# Reading an antibody's interface with a toxin, change by change

A lone histidine stands out among the many acidic side chains at this binding site, a mostly helical surface on a toxin from the Cyanobacteriota/Melainabacteria group. The binder is an antibody Fv. Every structure and every effect on binding described here is computed, not measured.

Target sequence: MSRLKFANTARKDLQQIHDFISEDNEVAAERVIDSLESRCRTLVDMPHVGRKRDELAPGLRSVTQGNYVILYISTASGVFIVRVLHSKMDIENIPLFDS

Starting antibody: VH: QVQLPESGPRLVKPSETLSLTCSVSGESVSNPEIYWTWIRQHPGKGLEWIGNIYYRGKASYSPSLKTRLTISIDTSKNQFYLRLNSATAADTAVYYCARRPSRLALFGGGEYGLDVWGQGTTVTVSS VL: DIVMTQSPLSLPVTPGEPASISCRSSQSLLNPAGYNFLDWYLQKPGQSPQLLIYLASNRASGVPDRFSGSGSGTYFTLKISRVEAEDVGVYYCMQSNQLPLTFGQGTKVEIK

Backbone model:
């Protein structure tokens, strides 16, 4: 049984994404969340598919889904989602880990 | 405990506006994970989704009612509302408010579905 | 709109017997993440509907384990392993995969 876990920062990112889109369009917001969840689940089966992002943090990888970038780490226990950010965000200037 | 009592006039004349209030207690309506929902049930018949509203004020409506229907929310009163214009006898029903968790709530590991319902209020449109 | 069709529409039961209700949807309710967006509700006489089962197979809080749901895609089943007198009422399936949310016609369960 593969394990998919989300950092608190990633949970907050998803909440902000849903809130922003739901302000305008429930159907779009729900579909974006569905697509992000589906993409995250594929990482459990194929954790090394993402582009290496070691320049941002050791072991970090990224994949895209629509207008979003999912930042994650593959661990012995599964996949750990660190952030979910809009593709136009300046990732280098955004805190990636909650401390 | 979350409760969703419905209130409003029980008798509406044809062509007038049917107006109902859902007063939410035990939870704030300002919840980014919830769609606040109206359902109705015609006499001796099944359930019909009317529409729902997100706390920021955006509503989704049943296509069959959309041209006559307004759902609104007042977060300062912890209430959301149903207005159905140009009432006809076909609008006679029991009206329920309900709580519907979003896909965001589900993704966070919560329950799903219409998990809390009001007690219902009967509205009669007398022709 | 997704059409939901329940069978049977009337189900007389004897307490202690099993009962089974089916629900078909005109479109698949399975999403890419693997959830089936099919819920079951019970409306007891004189009461509001109450959630029994969400996402095809998950019991809502407080629902007895004699209730179970199964199925995927377009065909779903609610089972009661041993009907009790308090289980009478009308059972509805509902799809929550897309708007508008749509319900089955209801299945009236009553004591023979």
């Amino acid at each position: 049984m593969s394990r998919l876990k989300f950092a608190n920062t990633a949970r907050k990112d998803l909440q902000q994404i849903h809130d922003f889109i739901s302000e305008d369009n429930e159907v779009a917001a729900e579909r974006v969340i569905d697509s992000l969840e589906s993409r995250c689940r594929t990482l459990v089966d194929m954790p090394h598919v993402g582009r290496k992002r070691d320049e941002l943090a050791p072991g970090l990888r990224s994949v895209t889904q629509g207008n979003y970038v999912i930042l994650y780490i593959s661990t012995a226990s599964g996949v750990f989602i660190v952030r979910v950010l809009h593709s136009k965000m300046d990732i280098e200037n955004i805190p990636l880990f909650d401390s | 405990q979350v409760q969703l009592p419905e209130s409003g006039p029980r008798l509406v004349k044809p062509s007038e506006t049917l107006s109902l209030t859902c007063s939410v207690s035990g939870e704030s309506v300002s919840n980014p994970e919830i769609y606040w929902t109206w359902i109705r049930q015609h006499p001796g018949k099944g359930l019909e989704w009317i529409g729902n509203i997100y706390y920021r004020g955006k509503a989704s409506y049943s296509p069959s009612l959309k041209t006559r229907l307004t759902i609104s929310i007042d977060t300062s009163k912890n209430q959301f509302y149903l207005r159905l214009n140009s009432a006809t006898a076909a609008d006679t029903a029991v009206y329920y408010c309900a709580r519907r968790p979003s896909r965001l709530a589900l993704f966070g590991g919560g329950e799903y579905g219409l998990d809390v319902w009001g007690q219902g209020t009967t509205v009669t449109v007398s022709s | 709109d997704i059409v939901m069709t329940q069978s049977p529409l009337s189900l007389p039961v004897t307490p202690g017997e099993p009962a089974s209700i089916s629900c078909r949807s005109s479109q698949s309710l399975l999403n890419p993440a693997g959830y089936n967006f099919l819920d079951w509700y019970l409306q007891k006489p004189g009461q509001s509907p109450q959630l029994l089962i969400y996402l095809a197979s998950n019991r809502a809080s407080g629902v007895p384990d004699r209730f179970s749901g199964s199925g995927s895609g377009t065909y779903f089943t609610l089972k009661i392993s041993r009907v009790e007198a308090e289980d009478v009422g009308v059972y509805y399936c509902m799809q929550s995969n897309q708007l508008p949310l749509t319900f089955g016609q209801g299945t009236k369960v009553e004591i023979k």

H: and L: mark the antibody's heavy and light chains, each numbered sequentially, and unprefixed residues belong to the toxin. Each candidate is made from, and compared with, the best design so far, called the parent.

Initially, CDR-H1 reaches that histidine, His18, while CDR-H2 lies along Asp19 to Glu26. CDR-H3 spans both acidic and hydrophobic residues, and CDR-L1 meets Glu37 and Arg41.

## H:Tyr35Lys and H:Tyr112Phe

What happens with a positive charge in CDR-H1 and one hydroxyl fewer in CDR-H3? Predicted affinity is far lower. H:Tyr35 hydrogen-bonds to His18 and Ser22 and rests against Glu26 and Glu30. Lysine forms salt bridges with both glutamates but gives up His18 and Ser22, suggesting that charge cannot replace the ring's fit. Position H:112 loses only a faint touch on Glu30.

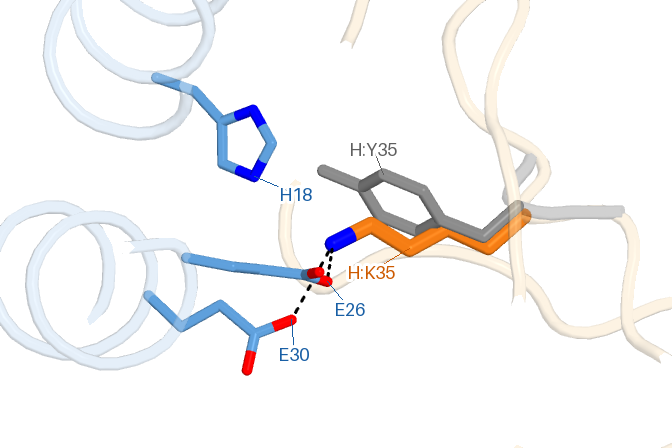
H:Tyr35Lys near His18, Glu26 and Glu30, with the old binder laid onto the new pose, the old side chain gray, the new one orange and target residues blue. In every panel, a dashed line is a polar contact in that particular model; the description keeps to bonds found in a majority of the models.

## H:Gly108Arg and L:Leu99Trp

How do larger side chains fare in both CDR3 loops? They underperform badly in silico. Tryptophan settles against Glu26, Val27 and Glu30, while arginine, like glycine, only grazes Arg11. Meanwhile H:Tyr35 loses its bond to Ser22 and its packing against His18, so the added bulk may disturb existing contacts.

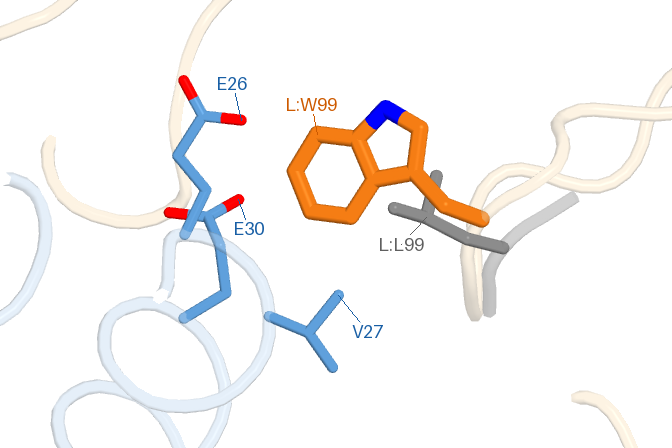
L:Leu99Trp beside Glu26, Val27 and Glu30.

## H:Asn52Arg and H:Lys58Ala

What about moving a positive charge within CDR-H2? This is expected to hurt. Arginine turns the hydrogen bond to Glu26 into a salt bridge, but alanine largely abandons the lysine's contacts with Glu23 and Asp24. H:Tyr35 also loses Ser22 again.

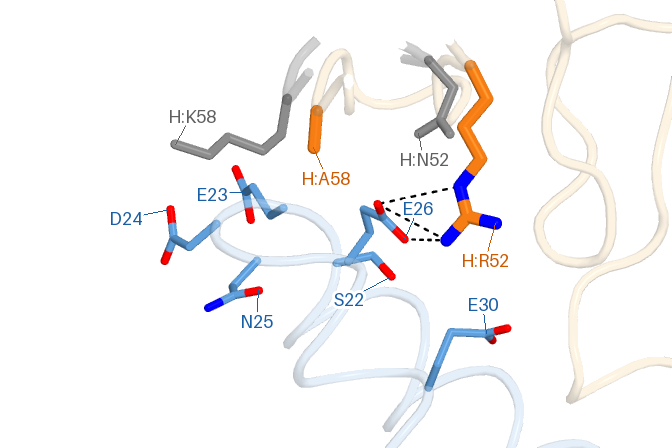
H:Asn52Arg and H:Lys58Ala near Glu23, Asp24 and Glu26.

## H:Ser60Phe, H:Arg100Ser and H:Leu104Gly

What follows from enlarging a CDR-H2 residue and shrinking two in CDR-H3? Predicted affinity falls sharply, and the complex cannot be modelled reliably. In the parent, H:Ser60 hydrogen-bonds to Glu26, H:Arg100 pairs with its charge, and H:Leu104 nestles against Leu14, Gln15 and His18. The candidate probably sacrifices polar and hydrophobic support together.

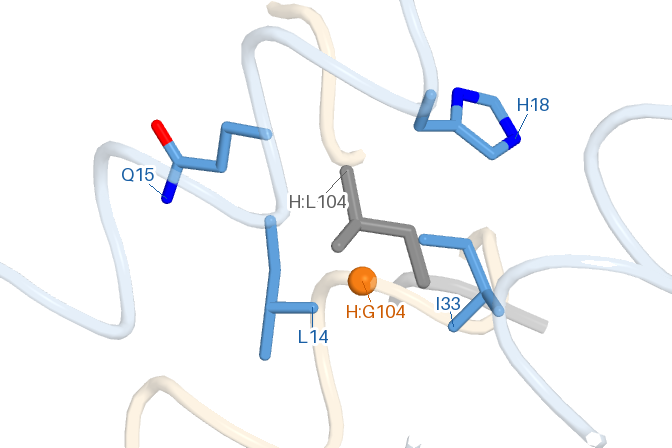
H:Leu104Gly with Leu14, Gln15 and His18.

## H:Tyr35Lys, H:Arg56Asn and L:Ala33Ser

How does the CDR-H1 lysine do with different companions? The candidate falls far below the parent in silico, and its placement is uncertain. Besides the tyrosine, it removes the arginine that forms salt bridges with Asp19 and Glu23, a charge asparagine cannot supply. The serine replaces an alanine lying against Glu37.

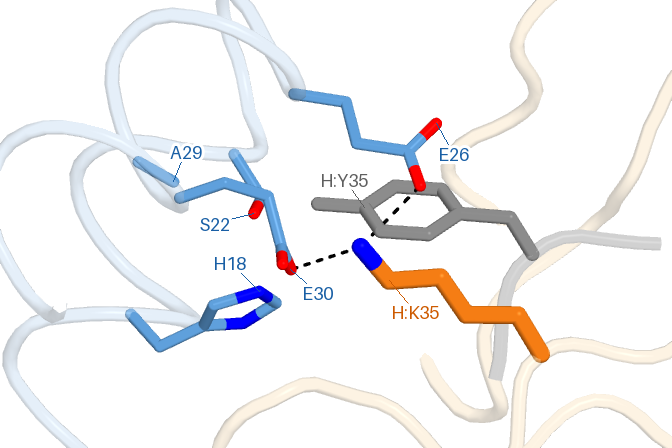
H:Tyr35Lys near His18, Ser22, Glu26 and Glu30.

## H:Tyr54His and H:Leu104Tyr

What does a smaller ring in CDR-H2 do alongside a new ring in CDR-H3? Predicted affinity is much lower. Histidine keeps the hydrogen bond to Asp19 but lets go of His18 and Ser22, and H:Arg56 loses its salt bridge to Asp19. Tyrosine at H:104 retains Gln15 and His18 but not Leu14, which may suit a compact aliphatic partner better.

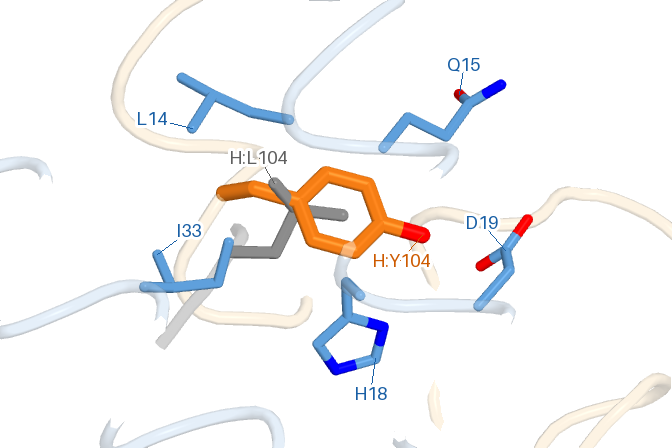
H:Leu104Tyr beside Leu14, Gln15 and His18.

## H:Tyr55Met and H:Arg100Gly

What if a CDR-H2 tyrosine and a CDR-H3 arginine both become nonpolar? The pair is expected to hurt greatly, and no dependable binding mode emerges. Methionine cannot donate the tyrosine's hydrogen bond to Asp19, and glycine cannot form the salt bridge to Glu26. Either loss could be responsible.

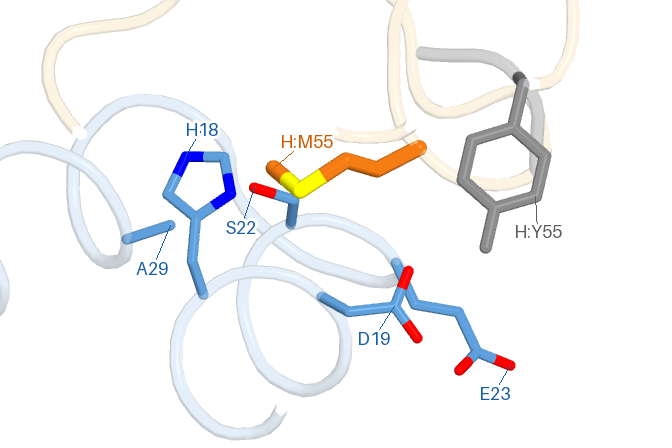
H:Tyr55Met near Asp19, with the variant laid onto the earlier design's pose.

## H:Arg100Lys, H:Arg103Leu and L:Pro32Ile

What comes of replacing two CDR-H3 arginines and a CDR-L1 proline? The candidate underperforms in silico. Lysine keeps the charge but not the contact with Glu26, perhaps for lack of arginine's reach. Leucine at H:103 preserves a backbone hydrogen bond to Glu30 but loses Ile33 and the salt bridge to Asp34. Isoleucine gains a backbone bond to Asp34, apparently too little compensation.

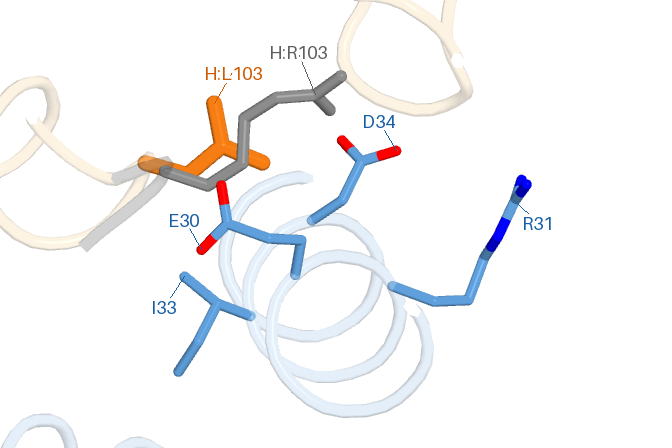
H:Arg103Leu near Glu30, Ile33 and Asp34.

## H:Phe107Asn and L:Leu99Glu

How are polar replacements received in the CDR3 loops? Predicted affinity drops steeply, leaving the geometry unresolved. The parent's H:Phe107 covers Phe6, Leu14, Ile33 and Glu37, a mostly hydrophobic patch likely ill suited to asparagine. The new glutamate, at a position close to Glu26, may add repulsion.

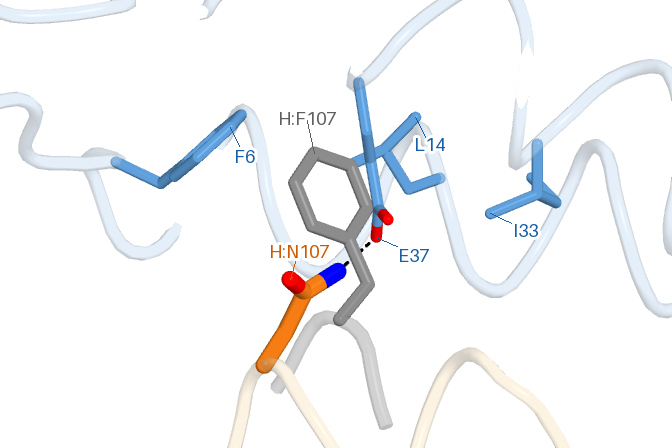
H:Phe107Asn with Phe6, Leu14, Ile33 and Glu37.

## H:Tyr54His and L:Pro32Val

How does the CDR-H2 histidine do alongside a valine in CDR-L1? Predicted affinity is higher, and this candidate becomes the parent. Where proline only brushed Ser38, valine makes a backbone hydrogen bond to it and leans on Asp34. Histidine stays against Asp19 and Ser22 but loses His18 and the hydrogen bond to Asp19. Freeing the backbone from proline's ring may explain the gain, although neither change is tested alone.

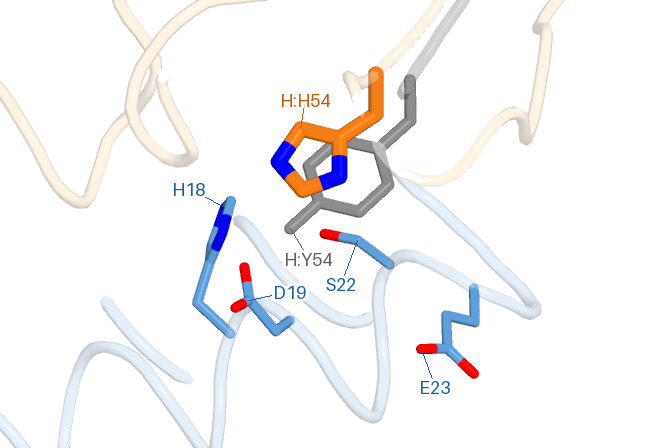
H:Tyr54His near His18, Asp19 and Ser22.

## H:Tyr35Gln and H:Phe107Trp

What happens when CDR-H1 gives up a ring and CDR-H3 gets a bigger one? The candidate underperforms heavily in silico, with no trustworthy model of the complex. Glutamine can hydrogen-bond but lacks tyrosine's broad face for His18, Glu26 and Glu30. Tryptophan may crowd the patch around Phe6, where the parent's phenylalanine now also touches Cys40.

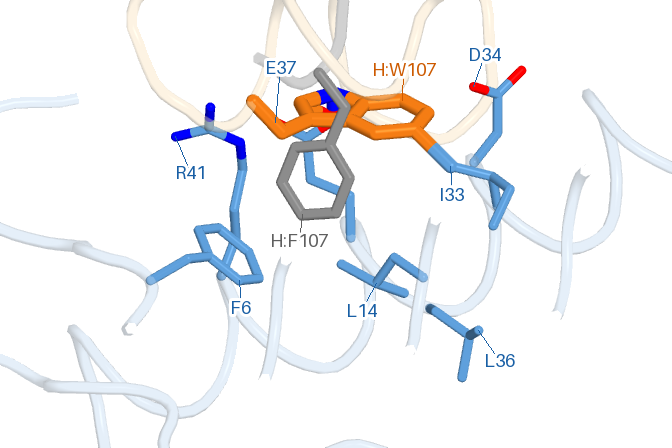
H:Phe107Trp near Phe6, Leu14, Ile33 and Glu37.

## H:Arg103Lys, H:Leu104Phe and L:Phe37Pro

How do two conservative CDR-H3 changes fare with a new CDR-L1 proline? They are expected to hurt severely, and the antibody's position is left in doubt. Lysine may not reproduce arginine's spread across Glu30, Ile33 and Asp34, and phenylalanine may fit poorly beside Leu14. L:Phe37 has no lasting toxin contact, but proline could distort its loop.

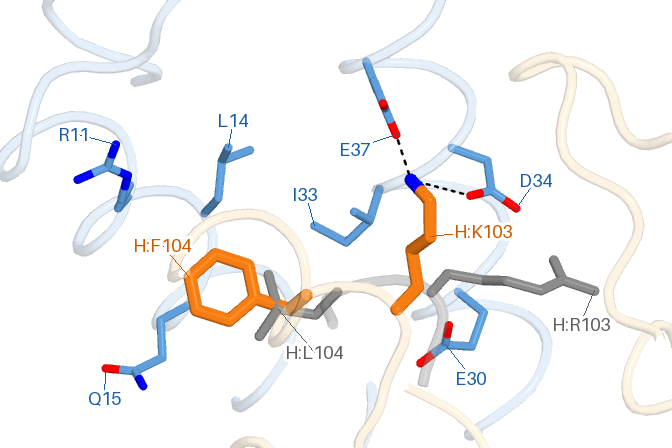
H:Arg103Lys and H:Leu104Phe near Leu14, Gln15, Glu30, Ile33 and Asp34.

## H:Tyr55His, H:Phe107Leu and H:Glu111Pro

What results from another CDR-H2 histidine, with leucine and proline in CDR-H3? The candidate outperforms the parent in silico, and all three changes are carried forward. Histidine preserves the hydrogen bond to Asp19. Leucine keeps Phe6 and Glu37 while releasing Leu14, Ile33 and Cys40, so the contacts do not explain the gain. Neither residue at H:111 steadily touches the toxin, but proline might stiffen the loop, and it removes a negative charge from a binder facing an acidic site.

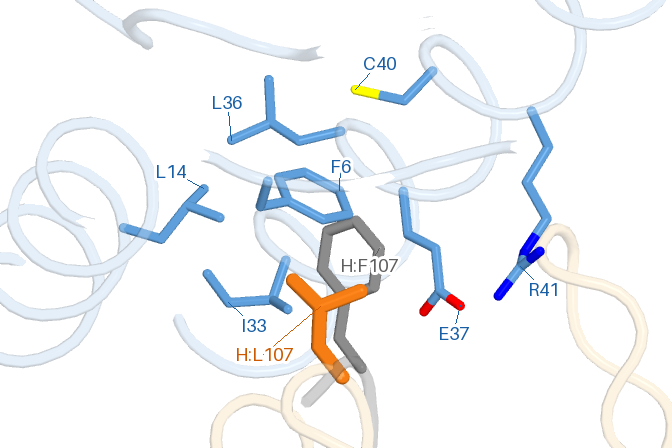
H:Phe107Leu near Phe6, Leu14, Ile33, Glu37 and Cys40.

## H:Tyr35Ser, H:Leu104Tyr and H:Leu107Tyr

What if tyrosine leaves CDR-H1 and appears twice in CDR-H3? Predicted affinity is far lower. Serine loses the parent's contacts with His18, Glu26 and Glu30, and H:Tyr104 again misses Leu14. H:Tyr107 gains Ile33 and a hydrogen bond to Asp34 but leaves Phe6, while L:Tyr35 loses Glu37.

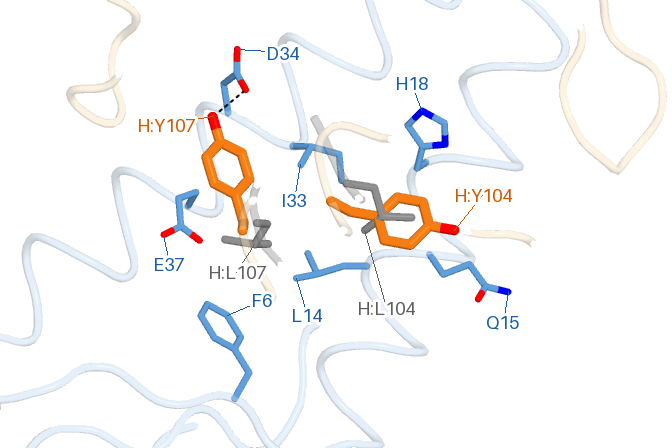
H:Leu104Tyr and H:Leu107Tyr near Phe6, Leu14, Ile33 and Asp34.

## H:His54Tyr, H:Gly108Ser and L:Leu101Arg

How does restoring a CDR-H2 tyrosine work with serine in CDR-H3 and arginine in CDR-L3? The combination is expected to hurt. Tyrosine hydrogen-bonds to His18 and Asp19, and arginine adds a salt bridge to Glu26, while H:108 stays off the toxin. However, H:Tyr35 loses Glu30 and H:Arg56 loses its salt bridge to Glu23, losses that may outweigh the additions.

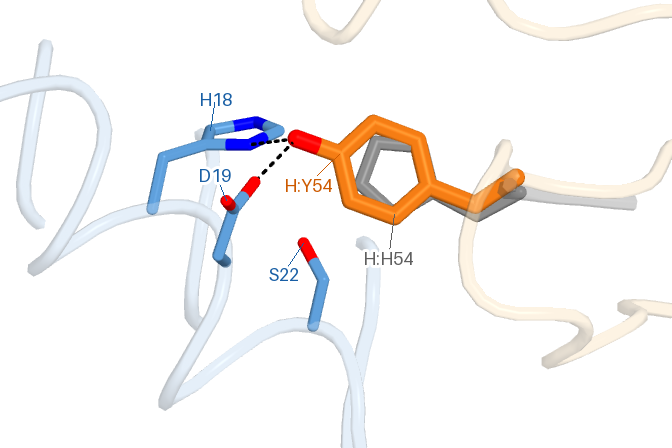
H:His54Tyr beside His18, Asp19 and Ser22.

## The resulting design

The best design carries H:Tyr54His, H:Tyr55His, H:Phe107Leu, H:Glu111Pro and L:Pro32Val. Its interface is modelled with confidence, and its predicted affinity is far higher than the starting antibody's.

Final sequence: VH: QVQLPESGPRLVKPSETLSLTCSVSGESVSNPEIYWTWIRQHPGKGLEWIGNIHHRGKASYSPSLKTRLTISIDTSKNQFYLRLNSATAADTAVYYCARRPSRLALLGGGPYGLDVWGQGTTVTVSS VL: DIVMTQSPLSLPVTPGEPASISCRSSQSLLNVAGYNFLDWYLQKPGQSPQLLIYLASNRASGVPDRFSGSGSGTYFTLKISRVEAEDVGVYYCMQSNQLPLTFGQGTKVEIK

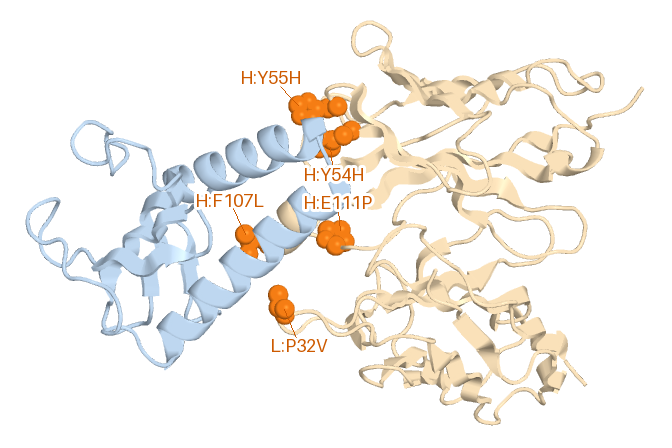
The whole final complex, with the toxin pale blue, the antibody pale orange and side chains that differ from the start as orange spheres.

## What this toxin wants from a binder

Because changes always come in groups, individual preferences are inferences. The predictions favor tyrosine at H:35, spanning His18, Glu26 and Glu30, and arginines matched to particular acids: H:Arg56 to Asp19 and Glu23, H:Arg100 to Glu26, and H:Arg103 to Glu30 and Asp34. Small polar side chains at H:52 and H:60 complete the bonding around Glu26.

They also favor leucine at H:104 against Leu14 and a moderately sized hydrophobic residue at H:107 against Phe6. Histidines are accommodated at H:54 and H:55, beside Ser22 and Asp19, as is proline at H:111. Valine at L:32 brings CDR-L1 against Asp34 and Ser38.

The predictions argue against replacing H:Tyr35 or those arginines, even with lysine, and against aromatic rings at H:104 or polar or oversized residues at H:107. Although the site is acidic, they do not favor adding salt bridges at the expense of contacts already in place.